Scientist: How does a nanobody grip a patch of Actinomycetes flavodoxin where greasy side chains lie among charged and polar ones, across strands and loops?

The target is: MSTPNTSGSSVLVAYYSAQGHTRMVAEAIAQALGADTFVLTPAEPYSEADLDYNDPGSRVSKEHDDPDSRNVKLVSTTPDGFADYRTVLIGYPVWWDEASWVLDDFVRQNDFSGKTVVPFCTSYSAPVGTSASRLAALATTGDWQPGTRLEAAAGTSAIGAWLRRIGVE

The starting nanobody is: EVQLLESGGGEVQPGGSLRLSCAASGFTESTSPLSWYRQAPGKQREWVSVILKNGDTRYAESVKGRFTISRDNAKNTLYLQMSSLRAEDTAVYYCAKITVERSEVRYYWGQGTLVTVKP

Backbone model:
Amino acid sequence: MSTPNTSGSSVLVAYYSAQGHTRMVAEAIAQALGADTFVLTPAEPYSEADLDYNDPGSRVSKEHDDPDSRNVKLVSTTPDGFADYRTVLIGYPVWWDEASWVLDDFVRQNDFSGKTVVPFCTSYSAPVGTSASRLAALATTGDWQPGTRLEAAAGTSAIGAWLRRIGVE
Amino acid sequence: EVQLLESGGGEVQPGGSLRLSCAASGFTESTSPLSWYRQAPGKQREWVSVILKNGDTRYAESVKGRFTISRDNAKNTLYLQMSSLRAEDTAVYYCAKITVERSEVRYYWGQGTLVTVKP
């Protein structure tokens, strides 16, 4: 028997938030589900200038242009009791129509076997939930659901309706 | 409990050097990244450098080539060697440890040590 998580929750919301939008949505989801959260925290933090995708010299633009430079390390990749979560929601901003590559170390380093994985993104312009396809390929395990775009200002009612629609709540 | 105590600050002329130290207790030296931050008067605290568990180092662009982060695991001490100091490096320097676990992000900060680079 694996070591059980001490919270008693079977649901985890893991997320990275660049400018707070994903955090707002992730916290609302966690409250609606009674879920634990896990903040994916780059060891080298992104400054405001680093996140300026309109500046071709910014960190995020250079990482976009050279995927090999996307060596983003996290302070921690795995919460205690990860094996006991049955559902993992994964939240991220969309960068150039893909999930932020800050997520990559999390999905590479963890085993999602036997888990339902629910991606969600916060993007004004992301087309559909396919933004998570690269993450699913990196994880290689888990029952990955179609992703969903959620607005940063989504209220409790909209989040609750979404959770009922996808069958998590 | 994790405790961090900085020392080594002082006044220095432009182009000068200082070495900051951070005495650490209440954790093992190999469990998570250790960082330096600084805060100039009236400014937000900003990240300066990190040393990762495996020894890799990263630096803010404003200090790259001038500052070197290191640690001495035997002494549980983090260092910041600063050279070619400029007026804009004047700040209170903090060492920091950030731990992330489920439903909890915890920040550990030292008390800070003042570096003044005279114009």

Colleague: It has to cover nonpolar surface without stranding charges away from water. Every structure and binding outcome here comes from a prediction model, not from measurement. Numbering runs sequentially along each chain, without an antibody scheme.

Scientist: What does V105R do in the binder's CDR3?

Colleague: V105 rests against target V39. The variant is expected to be a much weaker binder. It has no reliable bound position, so contacts cannot explain why.

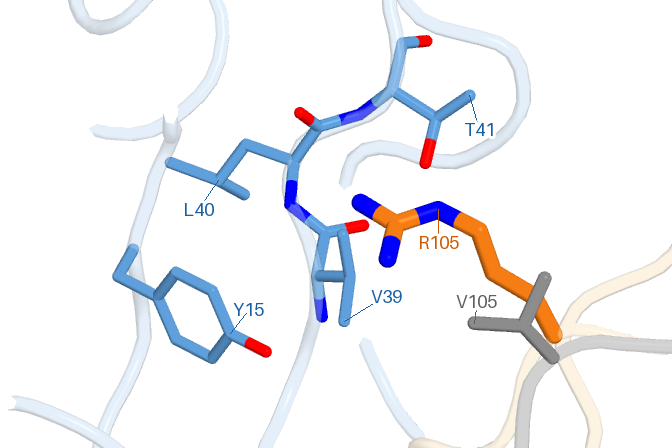
V105R is overlaid on the earlier pose near target V39 and T41, with the old side chain gray, the new orange and the target blue. The close-ups each come from a single predicted structure, whose polar contacts are dashed; the text goes by what most predictions agree on, which may be fewer bonds.

Scientist: And V100I+E101H?

Colleague: In CDR3, V100 touches target F38, T41 and V75. E101 meets target P79 and D80, hydrogen bonding to the D80 backbone despite their like charges. A much weaker binder is expected, with no dependable pose and no way to divide the blame.

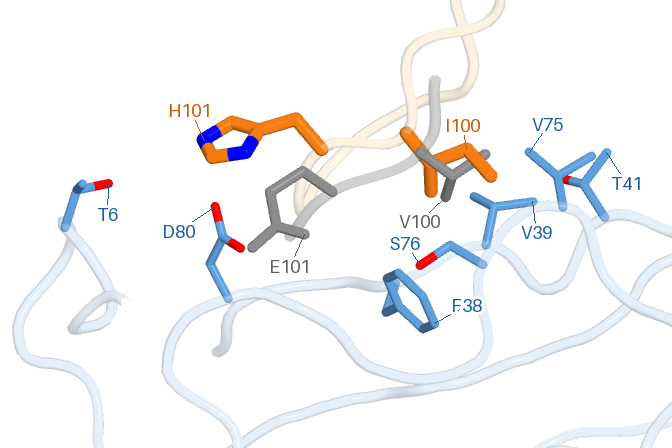
V100I+E101H is shown with target F38, V75 and D80.

Scientist: What about P33A in CDR1?

Colleague: P33 lies against target V75. This variant is expected to bind about equally well, so it is not kept. Alanine still reaches V75. New contacts with target A43 and S76 may offset losses at T41, P79 and the D80 backbone.

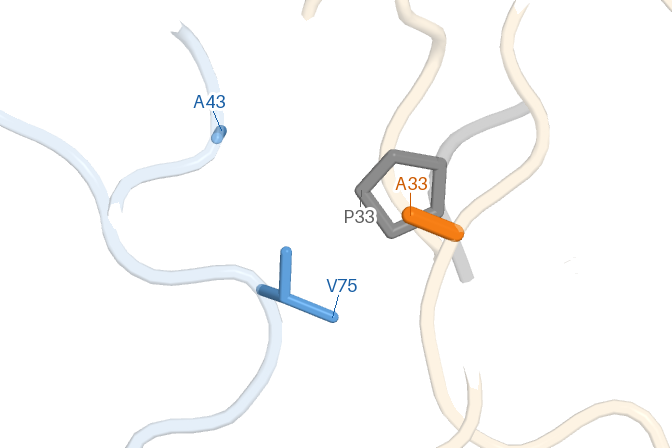
P33A is shown with target A43 and V75.

Scientist: How does R58K+S103R fare?

Colleague: R58 in CDR2 forms a salt bridge with target E44, while S103 in CDR3 hydrogen bonds to the backbone of target T37. The pair is expected to make a far weaker binder. Its placement is uncertain, and either mutation could be responsible.

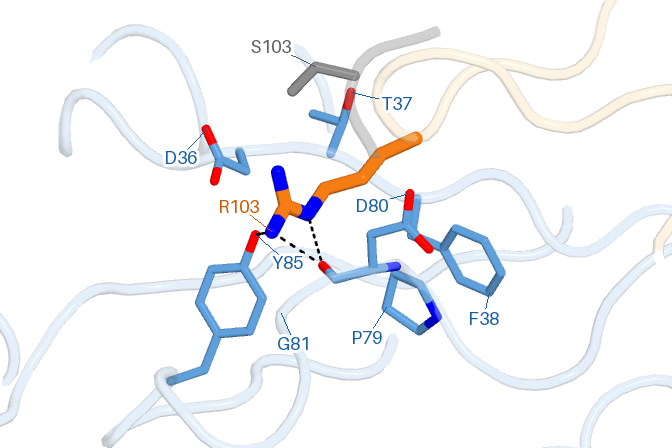
S103R is shown near target D36, T37 and F38.

Scientist: And R102K+S103T?

Colleague: Beside S103 and its bonds to target T37, R102 touches target T6 and D36 and hydrogen bonds to T6 and the D80 backbone. This is expected to be a much weaker binder, lacking a clear pose. Both mutations preserve chemical character, so shape may matter here.

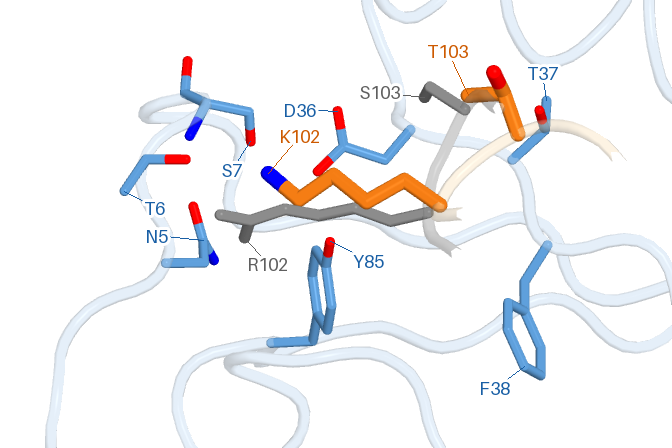
R102K+S103T is overlaid on the earlier pose near target T6, D36 and T37.

Scientist: What happens with P33M?

Colleague: Methionine replaces the proline against target V75. A far weaker binder is expected. No convincing complex emerges, perhaps because the longer side chain lacks room.

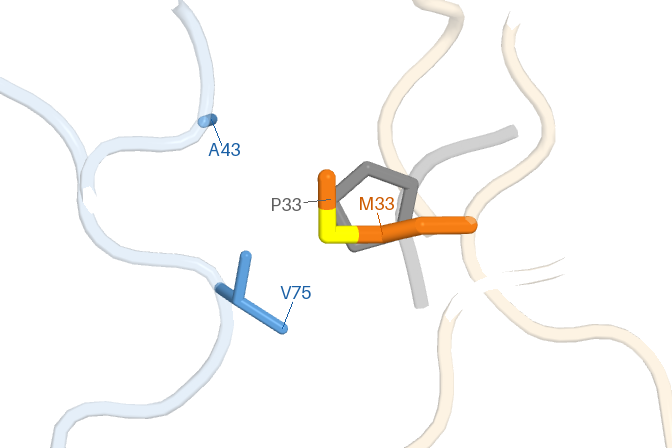
P33M is shown beside target A43 and V75.

Scientist: What about R58I+V105R?

Colleague: These replace the arginine paired with target E44 and the valine on target V39. The variant is expected to be a stronger binder and becomes the baseline, the design that subsequent variants build on and are compared with. I58 lies against target K73. R105 touches target V39 and hydrogen bonds to T41, though it approaches the positive R23. Binder V50 gains target A43, while V100 loses T41.

Since V105R alone is unfavorable, its effect depends on position 58. Perhaps giving up the salt bridge lets the nanobody settle in a way that accommodates R105.

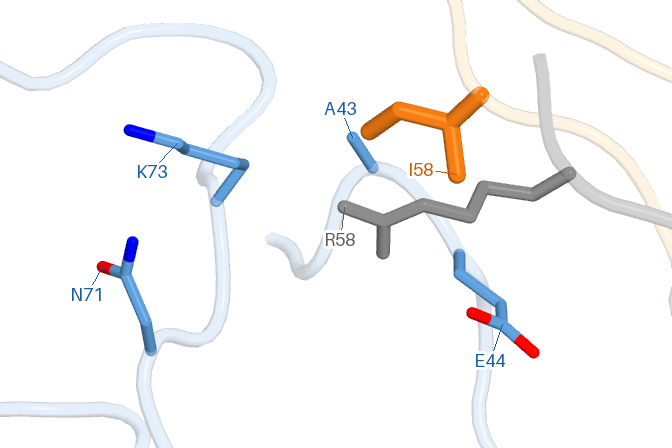
R58I is shown with target E44 and K73.

Scientist: From there, what does R102Y+Y107L do?

Colleague: In CDR3, R102 now rests on target D36, and Y107 only grazes target T41. The result is expected to be a much weaker binder. Without a trustworthy pose, the cause stays open.

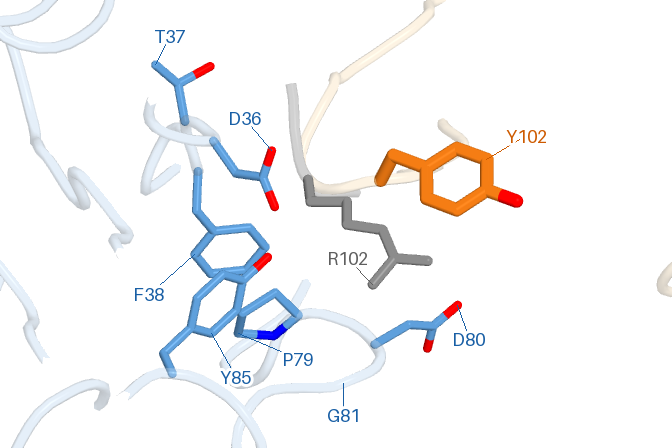
R102Y is shown near target D36, D80 and Y85.

Scientist: And P33M on this baseline?

Colleague: P33 still touches target V75. Methionine is again expected to give a far weaker binder. It keeps that contact, and R105 no longer sits close to target R23. Neither explains the loss, though bulk remains a plausible cause.

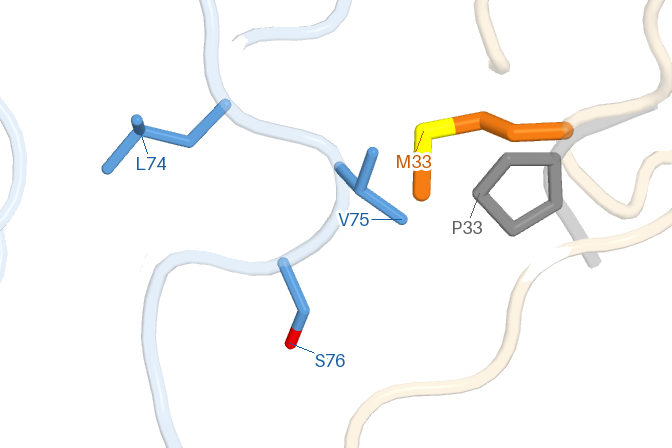
P33M is shown with target L74, V75 and S76.

Scientist: How about P33Y+R105N?

Colleague: This changes the residues on target V75 and on V39 and T41. A much weaker binder is expected, with no settled placement. Tyrosine may crowd its site and asparagine may lack reach, but their effects are not separated.

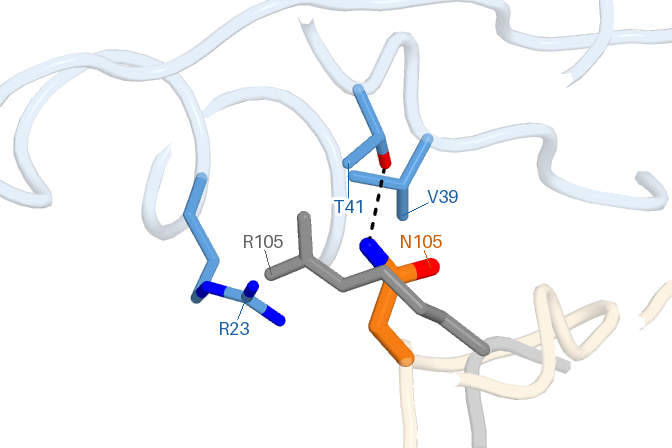
R105N is shown with target R23, V39 and T41.

Scientist: What comes of R102V+S103L?

Colleague: R102 touches target D36, and S103 bonds to the target T37 backbone. The variant is expected to be a far weaker binder. V102 keeps D36, but L103 merely brushes D36 and T37, and V100 leaves target V75. Losing hydrogen bonds and nonpolar packing together probably contributes.

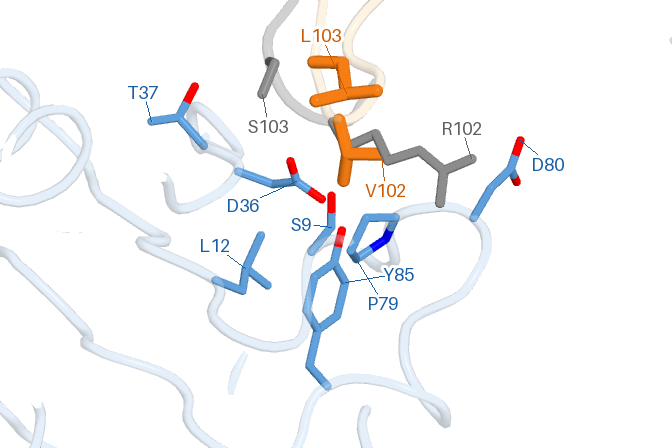
R102V+S103L is shown near target D36 and T37.

Scientist: And R105M alone?

Colleague: R105 lies across target V39 and T41, hydrogen bonding to the latter. Methionine is expected to make a much weaker binder, with no reliable pose. It is long but cannot donate that bond, which suggests arginine's polar tip matters in this baseline.

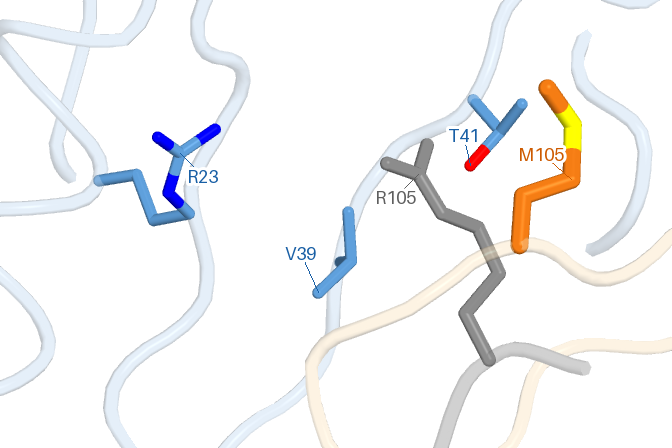
R105M is shown beside target R23, V39 and T41.

Scientist: What does D56F do in CDR2?

Colleague: D56 has no consistent partner on the target. The variant is expected to be a weaker binder, although F56 reaches target K73. An exposed ring may be a poor trade for a negative charge near lysine.

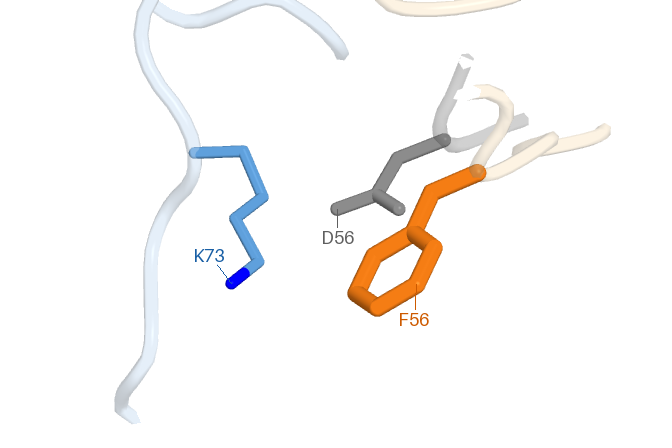
D56F is shown with target K73.

Scientist: How does I58A+R105S fare?

Colleague: I58 meets target K73, and R105 meets target V39 and T41. A far weaker binder is expected, and its position is unresolved. Shortening both side chains plausibly removes too much contact surface.

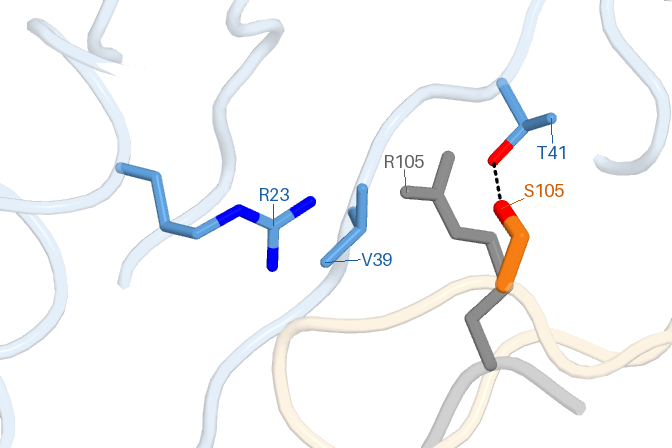
R105S is shown near target R23, V39 and T41.

Scientist: What about I98P+R105K?

Colleague: I98 in CDR3 touches target V75, while R105 holds target V39 and T41. This is expected to be a weaker binder. P98 keeps V75, but K105 finds no lasting contact and the nanobody shifts. Binder L52 gains V75, V100 trades it for a backbone bond to target V39, and S103 loses its bonds to target T37. Lysine may be a poor substitute, or proline may reshape the loop.

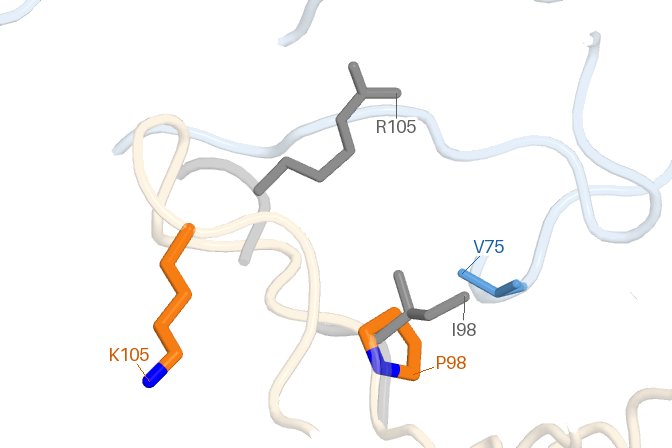
I98P+R105K is shown near target V75, with the old binder overlaid on the new pose.

Scientist: And P33L+R105T?

Colleague: The outgoing proline touches target V75, and the arginine V39 and T41. The pair is expected to yield a weaker binder. L33 keeps V75, and T105 bonds to T41 but misses V39. R102 also loses target D36, and S103 its backbone pairing with target T37, while E101 is no longer close to target D80. Shorter reach at 105 or added bulk at 33 could be the cause.

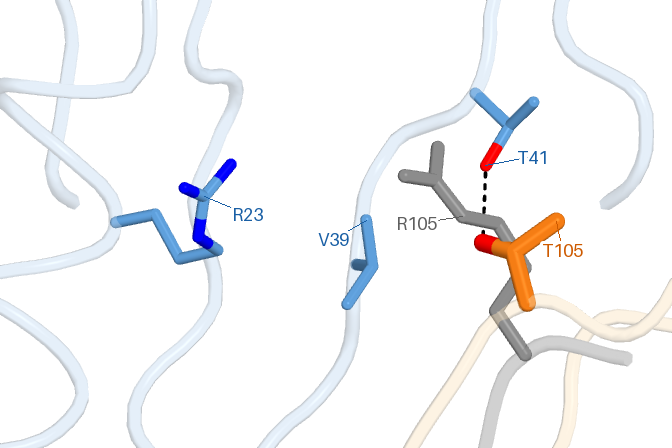
R105T is shown with target R23, V39 and T41.

Scientist: What happens with I58L+V100F?

Colleague: I58 rests on target K73, and V100 on target F38 and V75. This variant is expected to be a stronger binder and becomes the baseline. L58 keeps K73, which now forms a salt bridge with binder D56. F100 retains F38 and V75 and adds target S76. E101 is no longer near the like charge of target D80, though R102 loses target D36 and S103 its backbone pairing with T37. Broader packing and better charge pairing may outweigh those losses, but neither mutation can take sole credit.

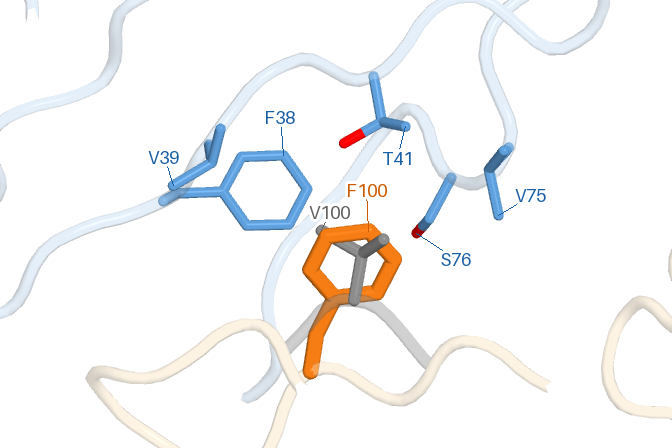
V100F is shown with target F38, V75 and S76.

Scientist: And P33A in this setting?

Colleague: The proline again sits against target V75. Now alanine is expected to give a stronger binder, and it is kept. A33 touches the same residue, so contacts do not explain the gain. A smaller side chain may fit better now that F100 shares V75.

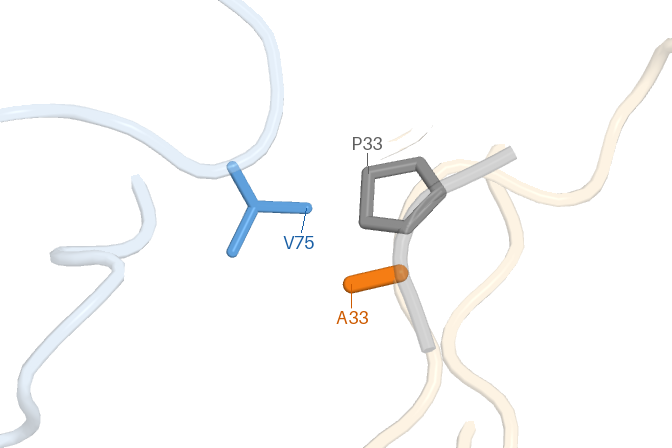
P33A is shown beside target V75.

Scientist: Which design comes out best overall?

Colleague: The one carrying P33A+R58L+V100F+V105R. It is expected to be a much stronger binder than the start, and its interface is modelled with confidence.

Its sequence is: EVQLLESGGGEVQPGGSLRLSCAASGFTESTSALSWYRQAPGKQREWVSVILKNGDTLYAESVKGRFTISRDNAKNTLYLQMSSLRAEDTAVYYCAKITFERSERRYYWGQGTLVTVKP

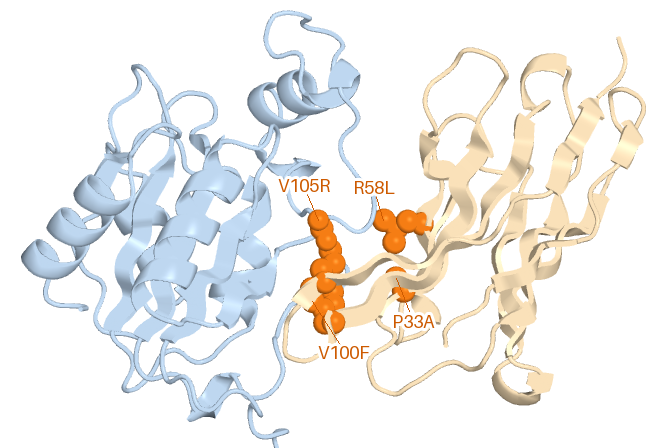
The final complex shows the target in pale blue and the binder in pale orange, with side chains that differ from the start as orange spheres.

Scientist: So what does this target want from a binder?

Colleague: The predictions favor a nonpolar cluster around target V75, made of binder A33, L52, I98 and F100, whose ring also covers target F38 and S76. Alongside it, framework W47 rests on target E44 and P45, while V50 and L52 cover target A43. Polar partners complete the interface, with D56 pairing with target K73, and R105 reaching across target V39 to bond with T41. That arginine is favored in the company of isoleucine or leucine at 58.

The predictions argue against bulk at 33, phenylalanine at 56, arginine at both 58 and 105, and replacing R105 once it is accommodated. The paired mutations involving 101 to 103 also fare poorly, so that stretch is best left alone, although its individual roles remain unresolved.